Fitting a helical minibinder to a Vibrio DUF4116 domain

The chemical problem at this site is one of mixed character. Leucines and aromatic rings lie among lysines, an arginine and other polar groups, partly on helices and partly on loops. A partner has to cover the greasy side chains without stranding the charges beside them. The target is a DUF4116 domain-containing protein from Vibrio.

Here is the target sequence: MYRILPKCLLNQWHYEKLIKLNGVFLKWIPQEMKNYDLCFDALSSDGTLLKYVPNELIDKPMCYEALCRNNNARACVPDSLWDAHCERIIAKKLNGYHCSYI

And here is the starting binder, a helical protein of 92 residues: SEEEEEARRLFARMILNIMRLSLERADRLGRRSRRAARAAKRAFARFARELDEIIEAFEEEGEGIVVTYRRLIAAKRRLYARLRRIEREDNQ

Predicted starting complex, target first:
């Protein structure tokens, strides 16, 4: 036994720090280590990061958050979760409403 | 190909190792100084953009495995240098 290989085991603390630094790091986190809160926090950086969220975790609150953050997230929202509220979010942003009303 | 798939696993492990070591250093710096915390955040944002460019070139544009590996090493060195510079400035 010559040398123990370095353990490159990131824990929850590391993943939380990565996402606080920049949500884009979500794409580099192993799929099995992505939990709901971590994914939701990542969307604050960019709503289009929804495409890196495991499908089983995607729910309507995440879709609404993603759309609020970036209209381009509409391409990432599963059809089954698209509803009238998604439409209202997009309509407000496309019509130039100031976010200060909301 | 199997060679490309093995390379993807290697690159993922490299990136995660860089992040682990760099985050621990950045956290220590940020606990000492809000200015250092902000500078570390900017250094990581640059690293994230560099990673996207490197991996996109490999996956979408067909850049070779050896070149990609060398670019990841260079990105690691730039991140470490930025963190060392932040540490030196904070110690003054």

Nothing here is measured: the structures are computed, and the effect of each sequence change is inferred from the predicted interface. Every substitution is made in the binder, on the best design so far, which we call the baseline. Our first baseline has no reliable placement on the target.

We begin with Leu16→Met + Leu23→Lys, and binding is predicted to worsen. Both positions lie on the binder's first helix, where one leucine becomes more flexible and the other gives way to a charge. Neither version docks convincingly, so we have no contacts to explain the loss, and we keep the starting sequence.

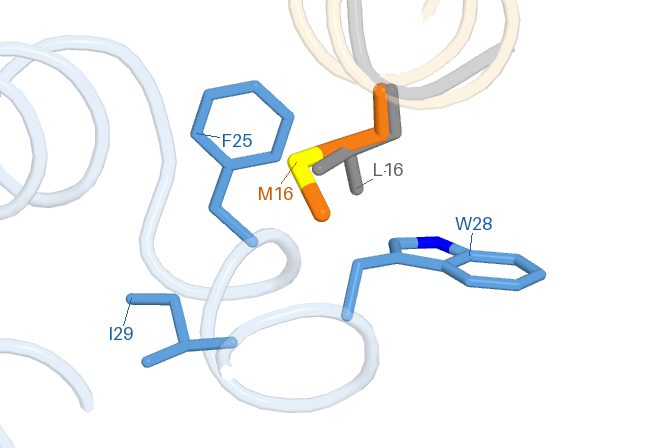
Leu16→Met near target Phe25, Trp28 and Ile29, with the old binder laid onto the new pose; in close-ups the old side chain is gray, the new one orange and the target's residues blue. In every panel, a dashed line is a polar contact in that particular model; the text goes by what most predictions agree on, which may be fewer bonds.

Ile15→Tyr + Asn17→Ser may render the binder less potent than the baseline, by prediction. The first helix gains an aromatic ring and trades an amide for a small hydroxyl. The placement is still uncertain and offers no explanation, so this pair is dropped too.

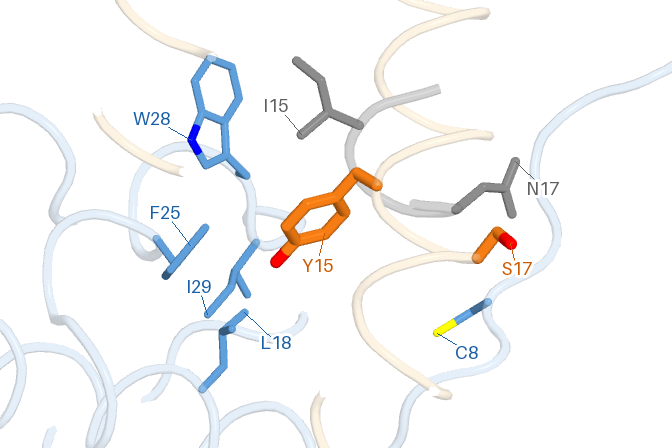
Ile15→Tyr + Asn17→Ser, with target Cys8, Leu18, Phe25, Trp28 and Ile29.

For Met19→Leu + Ala45→Ser, the computed effect on binding is favorable. A definite pose now emerges. Leu19, on the first helix, rests against the target's Leu18 and Phe25, while Ser45, on the second, hydrogen-bonds to the target's Asn22. A nonpolar fit and a directional polar bond could each help settle the binder, and we cannot separate them. Both enter the baseline.

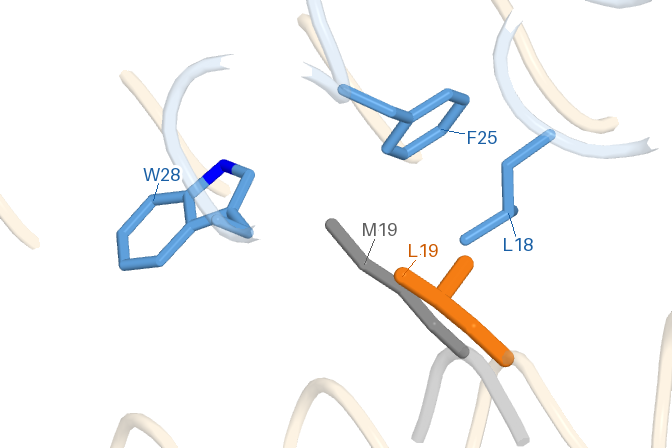
Met19→Leu, with target Leu18, Phe25 and Trp28.

Arg20→Tyr + Arg46→Glu leaves the binder about as potent as before in the prediction. Tyrosine covers the same target residues that arginine did, Leu9, Leu10 and His14, and position 46 has no lasting contact with either charge. The binder's Glu24 loses a hydrogen bond to target His14, at little apparent net cost. The baseline stays.

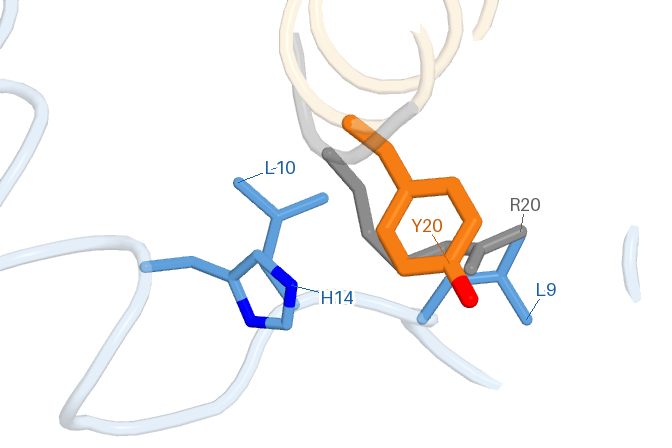
Arg20→Tyr, with target Leu9, Leu10 and His14.

With Asp90→Ala, predicted binding improves. This position is near the end of the third helix and has no steady hold on the target before or after, so contacts do not explain the gain. Alanine generally suits a helix better than aspartate, which is one possible reason. We carry it forward.

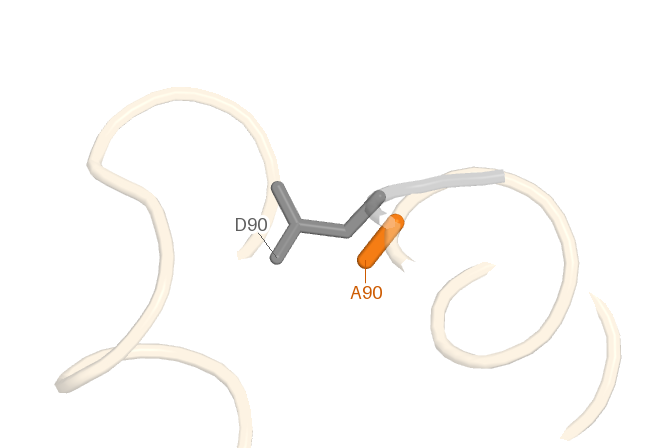
Asp90→Ala, with no target residue close enough to be drawn.

Leu51→Tyr is expected to make the binder far less potent than the baseline. Leucine, on the second helix, lies against the target's Trp28, and with tyrosine the pose becomes unreliable. A longer, rigid side chain with a polar tip probably cannot fit the space beside that indole ring. Leucine stays.

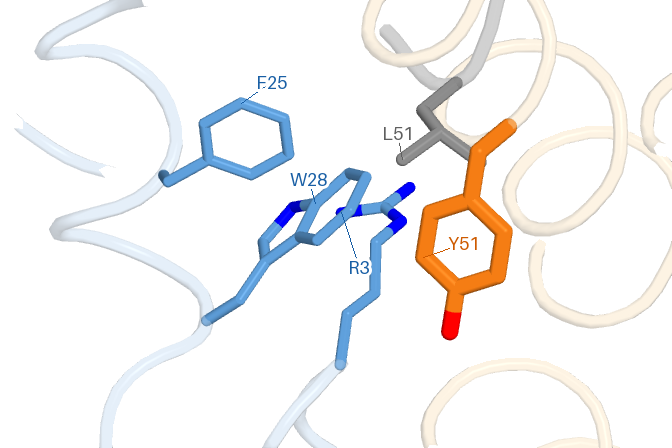
Leu51→Tyr, with target Arg3, Phe25 and Trp28.

The modelled effect of Lys41→Ile + Asp52→Glu is strongly unfavorable. In the baseline's second helix, Lys41 leans on target Leu21 and Asp52 forms a salt bridge with target Lys27. The new design has no dependable pose. Isoleucine is shorter and more branched than lysine, and glutamate moves the charge outward, but this design alone cannot tell us which matters. We discard it.

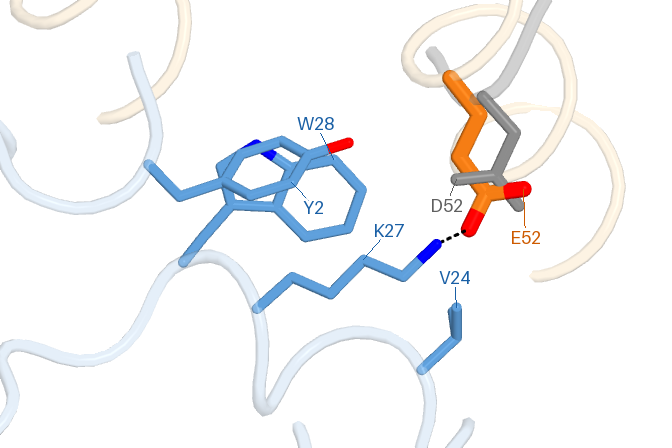
Asp52→Glu, with target Tyr2, Val24, Lys27 and Trp28.

Leu16→Ala + Asp52→Glu renders the binder more potent in the prediction, and the pose shifts. Leu16 touched target Leu10, Trp28 and Pro30, whereas Ala16 nestles among Pro6, Leu9 and Leu10. Glu52 keeps the bridge to target Lys27 and also reaches Trp28. Along the first helix, Ile15 moves from target Trp28 to Leu5, Arg13 meets target Leu9, and Glu24 replaces Leu23 against target Trp13 while losing its bond to His14.

The smaller side chain may let that helix reseat, and both substitutions join the baseline. Since glutamate is acceptable here, suspicion for the previous loss falls on Ile41, although the changed pose leaves some doubt.

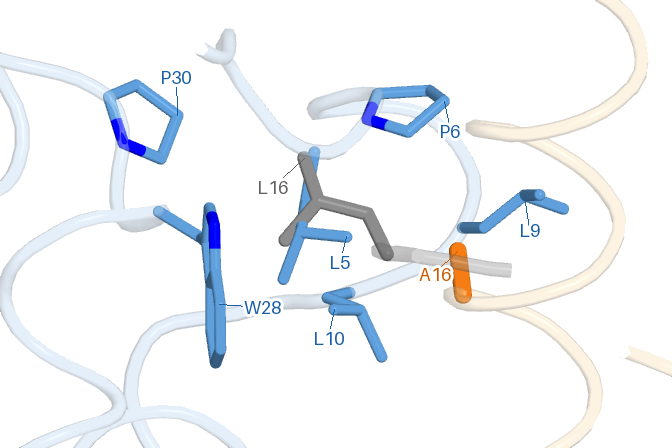
Leu16→Ala, with target Leu5, Pro6, Leu9, Leu10, Trp28 and Pro30.

With Ala48→Lys, computed binding falls sharply. Alanine's methyl group, on the second helix, sits against the target's Phe25, and lysine leaves no credible pose. The likely reading is that this close, nonpolar contact has no room for a long chain and no partner for its charge. We keep alanine.

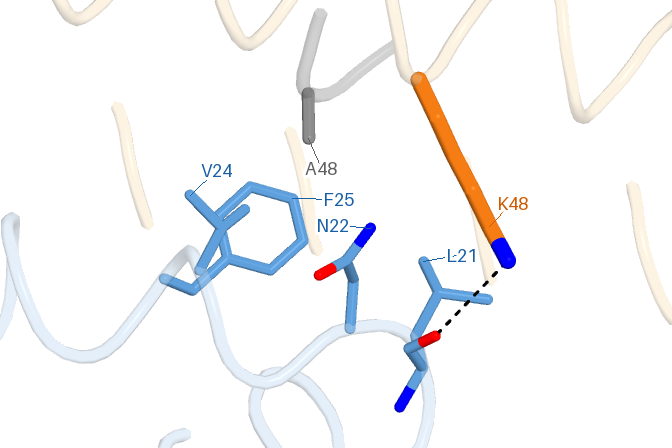
Ala48→Lys, with target Leu21, Asn22, Val24 and Phe25.

Ala12→Leu + Arg20→Lys may make the binder more potent than the baseline, according to the prediction. Ala12 touched target Pro6, while leucine extends to Arg3 and Trp28. Lys20 retains arginine's contact with target His14 and adds Leu10. Elsewhere, the binder's Ile15 returns to Trp28 and Glu52 gains a salt bridge to Arg3, though Glu52 and Ile55 slip off Trp28 and Leu19 leaves Phe25. Leucine plausibly fills space between the target's N-terminal loop and its tryptophan, but the credit belongs to the pair, and both are kept.

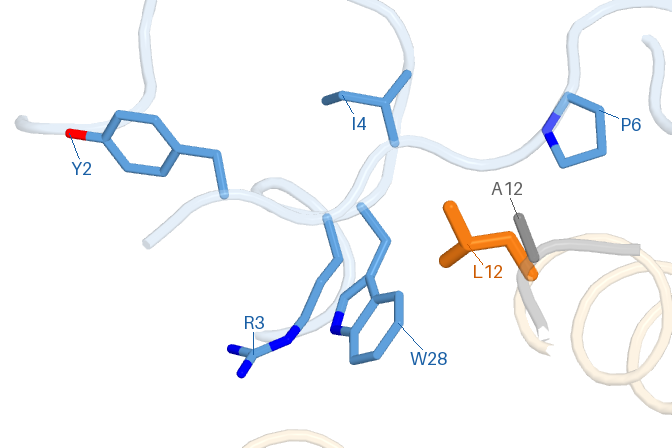
Ala12→Leu, with target Tyr2, Arg3, Ile4, Pro6 and Trp28.

For Leu23→Gln + Glu52→Tyr, the predicted effect is heavily unfavorable. Leu23 had been lying across target His14, Lys17 and Leu18, and Glu52 paired with both Arg3 and Lys27. Making the first polar and the second neutral and bulky disturbs two separate anchors, and no trustworthy pose survives. Either could be responsible, and we keep neither.

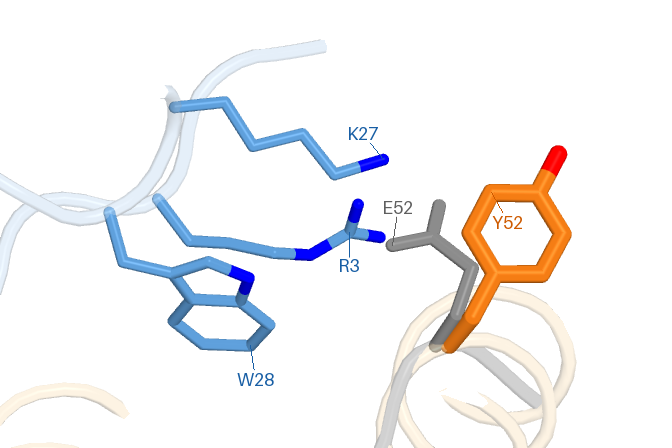
Glu52→Tyr, with target Arg3, Lys27 and Trp28, the variant laid onto the earlier design's pose.

Glu59→Trp renders the binder less potent in the model. This second-helix glutamate forms a salt bridge with target Arg3, whereas tryptophan merely lies against it. The binder's Leu19 regains Phe25, and Glu52 and Ile55 regain Trp28, but Leu12 and Ile15 lose that tryptophan and Asp27 loses its nonpolar contact with target Lys17. The ring seems a poor exchange for the charge, so glutamate remains.

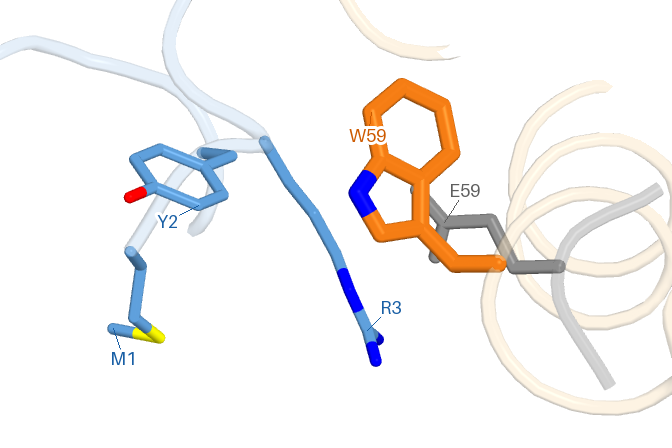
Glu59→Trp, with target Met1, Tyr2 and Arg3.

With Glu24→Asp + Phe44→Trp, binding is predicted to worsen greatly. The shorter Asp24 only grazes target Trp13, which glutamate lay against. Trp44, on the second helix, meets the same target residues as phenylalanine: Leu18, Leu21 and Phe25. The binder's Leu19 picks up Leu5 and Phe25, while Ala16 leaves Pro6 and Asp27 leaves Trp13. Lost reach or added bulk could be at work, and the baseline stands.

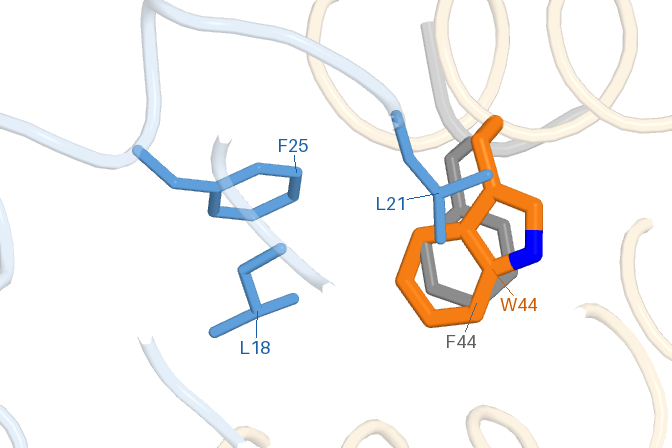
Phe44→Trp, with target Leu18, Leu21 and Phe25.

Glu56→Arg + Glu60→Ala is expected to leave the binder much less potent than the baseline. Late in the second helix, Glu56 just brushes target Arg3 and Glu60 touches Met1. After the change, the binder cannot be placed with confidence. Removing two acids and adding a base near the target's arginine may turn attraction into repulsion. Both glutamates stay.

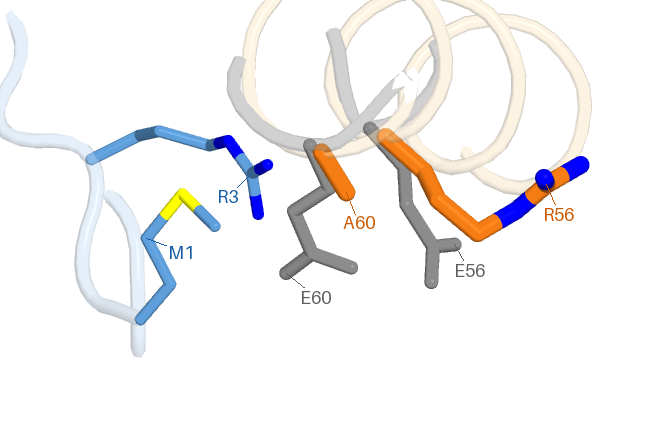
Glu56→Arg + Glu60→Ala, with target Met1 and Arg3, the variant laid onto the earlier design's pose.

The computed effect of Phe44→Trp + Glu56→Gln is markedly unfavorable. Tryptophan again has phenylalanine's three target partners, and glutamine, like glutamate, hardly reaches Arg3. The binder's Leu19 and Leu51 even gain contacts, so contacts alone do not explain the loss. Both designs with Trp44 fare much worse, which suggests the larger ring fits poorly, but neither isolates it, and losing the charge at 56 may also matter. We discard the pair.

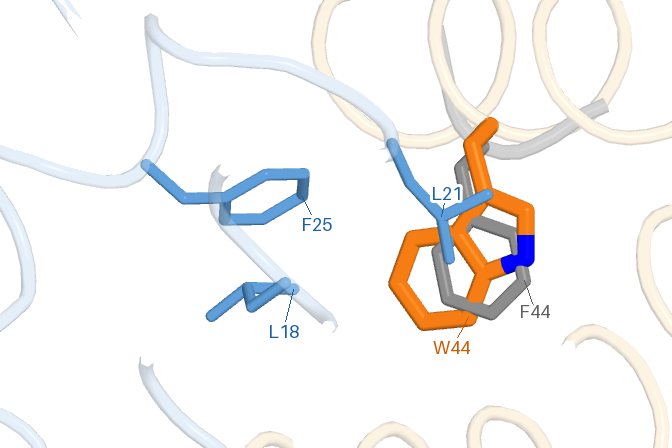
Phe44→Trp, with target Leu18, Leu21 and Phe25.

Ala40→Val + Ile55→Asn renders the binder more potent, as modelled. Both sit on the second helix. Valine, like alanine, only skims target Leu21. Ile55 touched target Arg3, and asparagine touches both Arg3 and Trp28, while the binder's Lys20 lets go of His14. A small amide may suit this partly polar corner better than a branched hydrocarbon, though we cannot exclude a contribution from valine. This becomes the baseline.

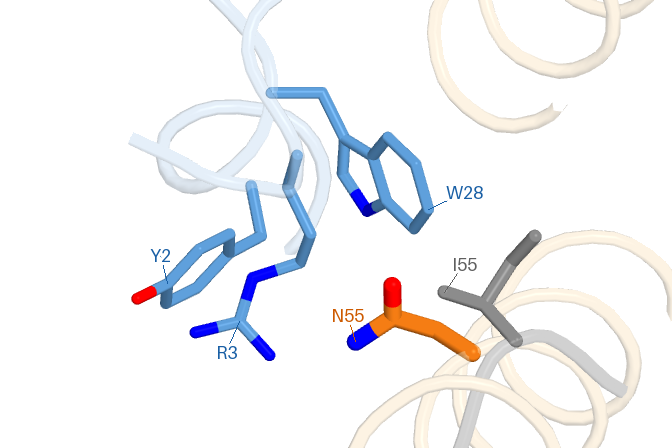
Ile55→Asn, with target Tyr2, Arg3 and Trp28.

With Leu12→Ala + Ser45→Ala, predicted binding worsens. Leu12 was touching target Arg3, Ile4 and Trp28, and alanine makes only glancing contact with Ile4, Leu5 and Pro6. Ala45 has no hydroxyl to bond with target Asn22. New contacts from the binder's Phe47 to Phe25 and Asn55 to Tyr2 apparently fail to compensate. This supports the two earlier substitutions taken together, and we retain them.

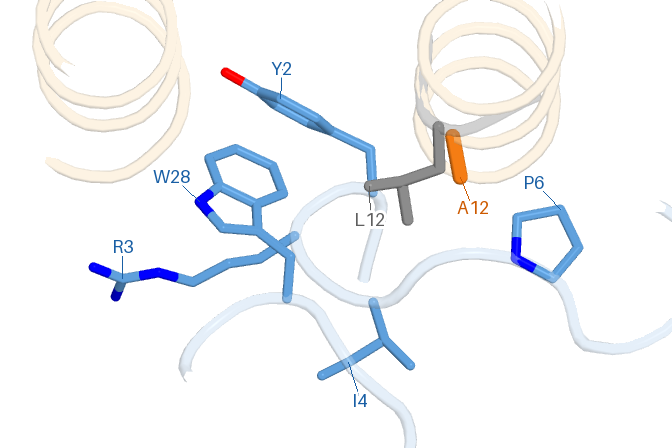
Leu12→Ala, with target Tyr2, Arg3, Ile4, Pro6 and Trp28.

Arg8→Tyr + Leu23→Tyr may render the binder far less potent than the baseline, by prediction. Arg8, early in the first helix, rests on target Tyr2, and Leu23 spans His14, Lys17 and Leu18. With two tyrosines the pose is no longer dependable, perhaps through crowding. Every design that replaces Leu23 fares worse, though always alongside another substitution. The baseline is unchanged.

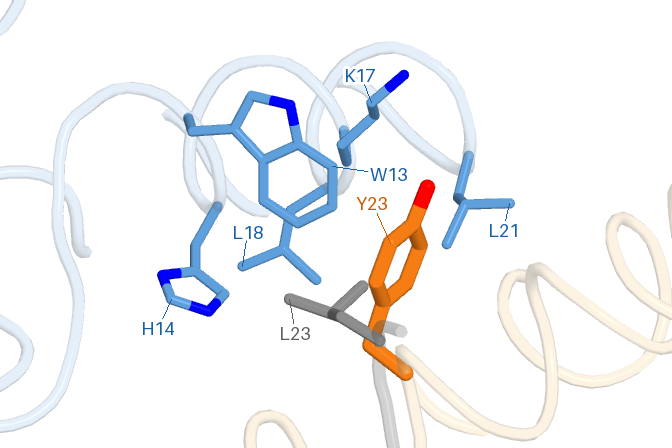
Leu23→Tyr, with target Trp13, His14, Lys17, Leu18 and Leu21.

The best design overall is therefore the one completed by Ala40→Val + Ile55→Asn. It also carries Leu12, Ala16, Leu19, Lys20, Ser45, Glu52 and Ala90. Its modelled interface is confident, and its predicted binding is far better than that of the start.

Here is its sequence: SEEEEEARRLFLRMIANILKLSLERADRLGRRSRRAARAVKRAFSRFARELEEINEAFEEEGEGIVVTYRRLIAAKRRLYARLRRIEREANQ

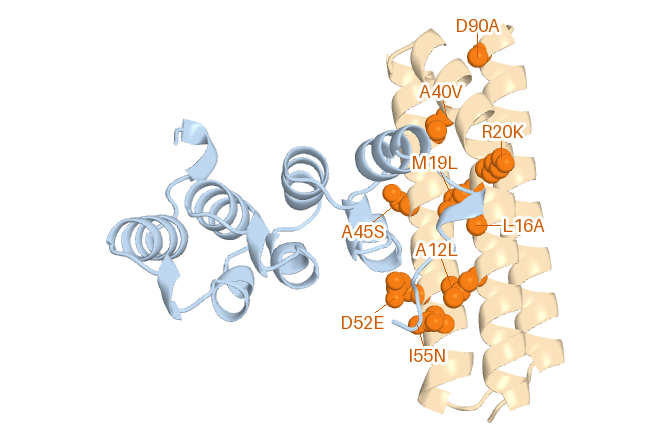
The whole final complex, with the target in pale blue, the binder in pale orange and the side chains that differ from the start as orange spheres.

So what does this target want? The predictions favor two helices presenting closely sized nonpolar side chains. On the binder, Leu12, Ile15 and Leu51 gather around target Trp28. Leu19, Leu23 and Phe44 cover target Leu18, with Phe44 also reaching Leu21 and Phe25. Small residues are favored at 48, against target Phe25, and at 16, against Pro6, Leu9 and Leu10.

Around that core, the predictions favor polar partners: a serine hydroxyl at 45 for target Asn22, an amide at 55 beside Arg3 and Trp28, and a glutamate at 52 that bridges Arg3 and Lys27 and hydrogen-bonds to Trp28. The binder's Asp27 pairs with target Lys17, although its Arg31 leaves a like charge nearby, an untested detail. Positions 20 and 46 appear more forgiving.

The clearest things to avoid, on these predictions, are a long charged residue at 48 and a large aromatic at 51 or 59. With less certainty, because the substitutions came in pairs, they also argue against tryptophan at 44, isoleucine at 41, replacing Leu23, and stripping the acids from the stretch of the second helix that faces the target's Arg3.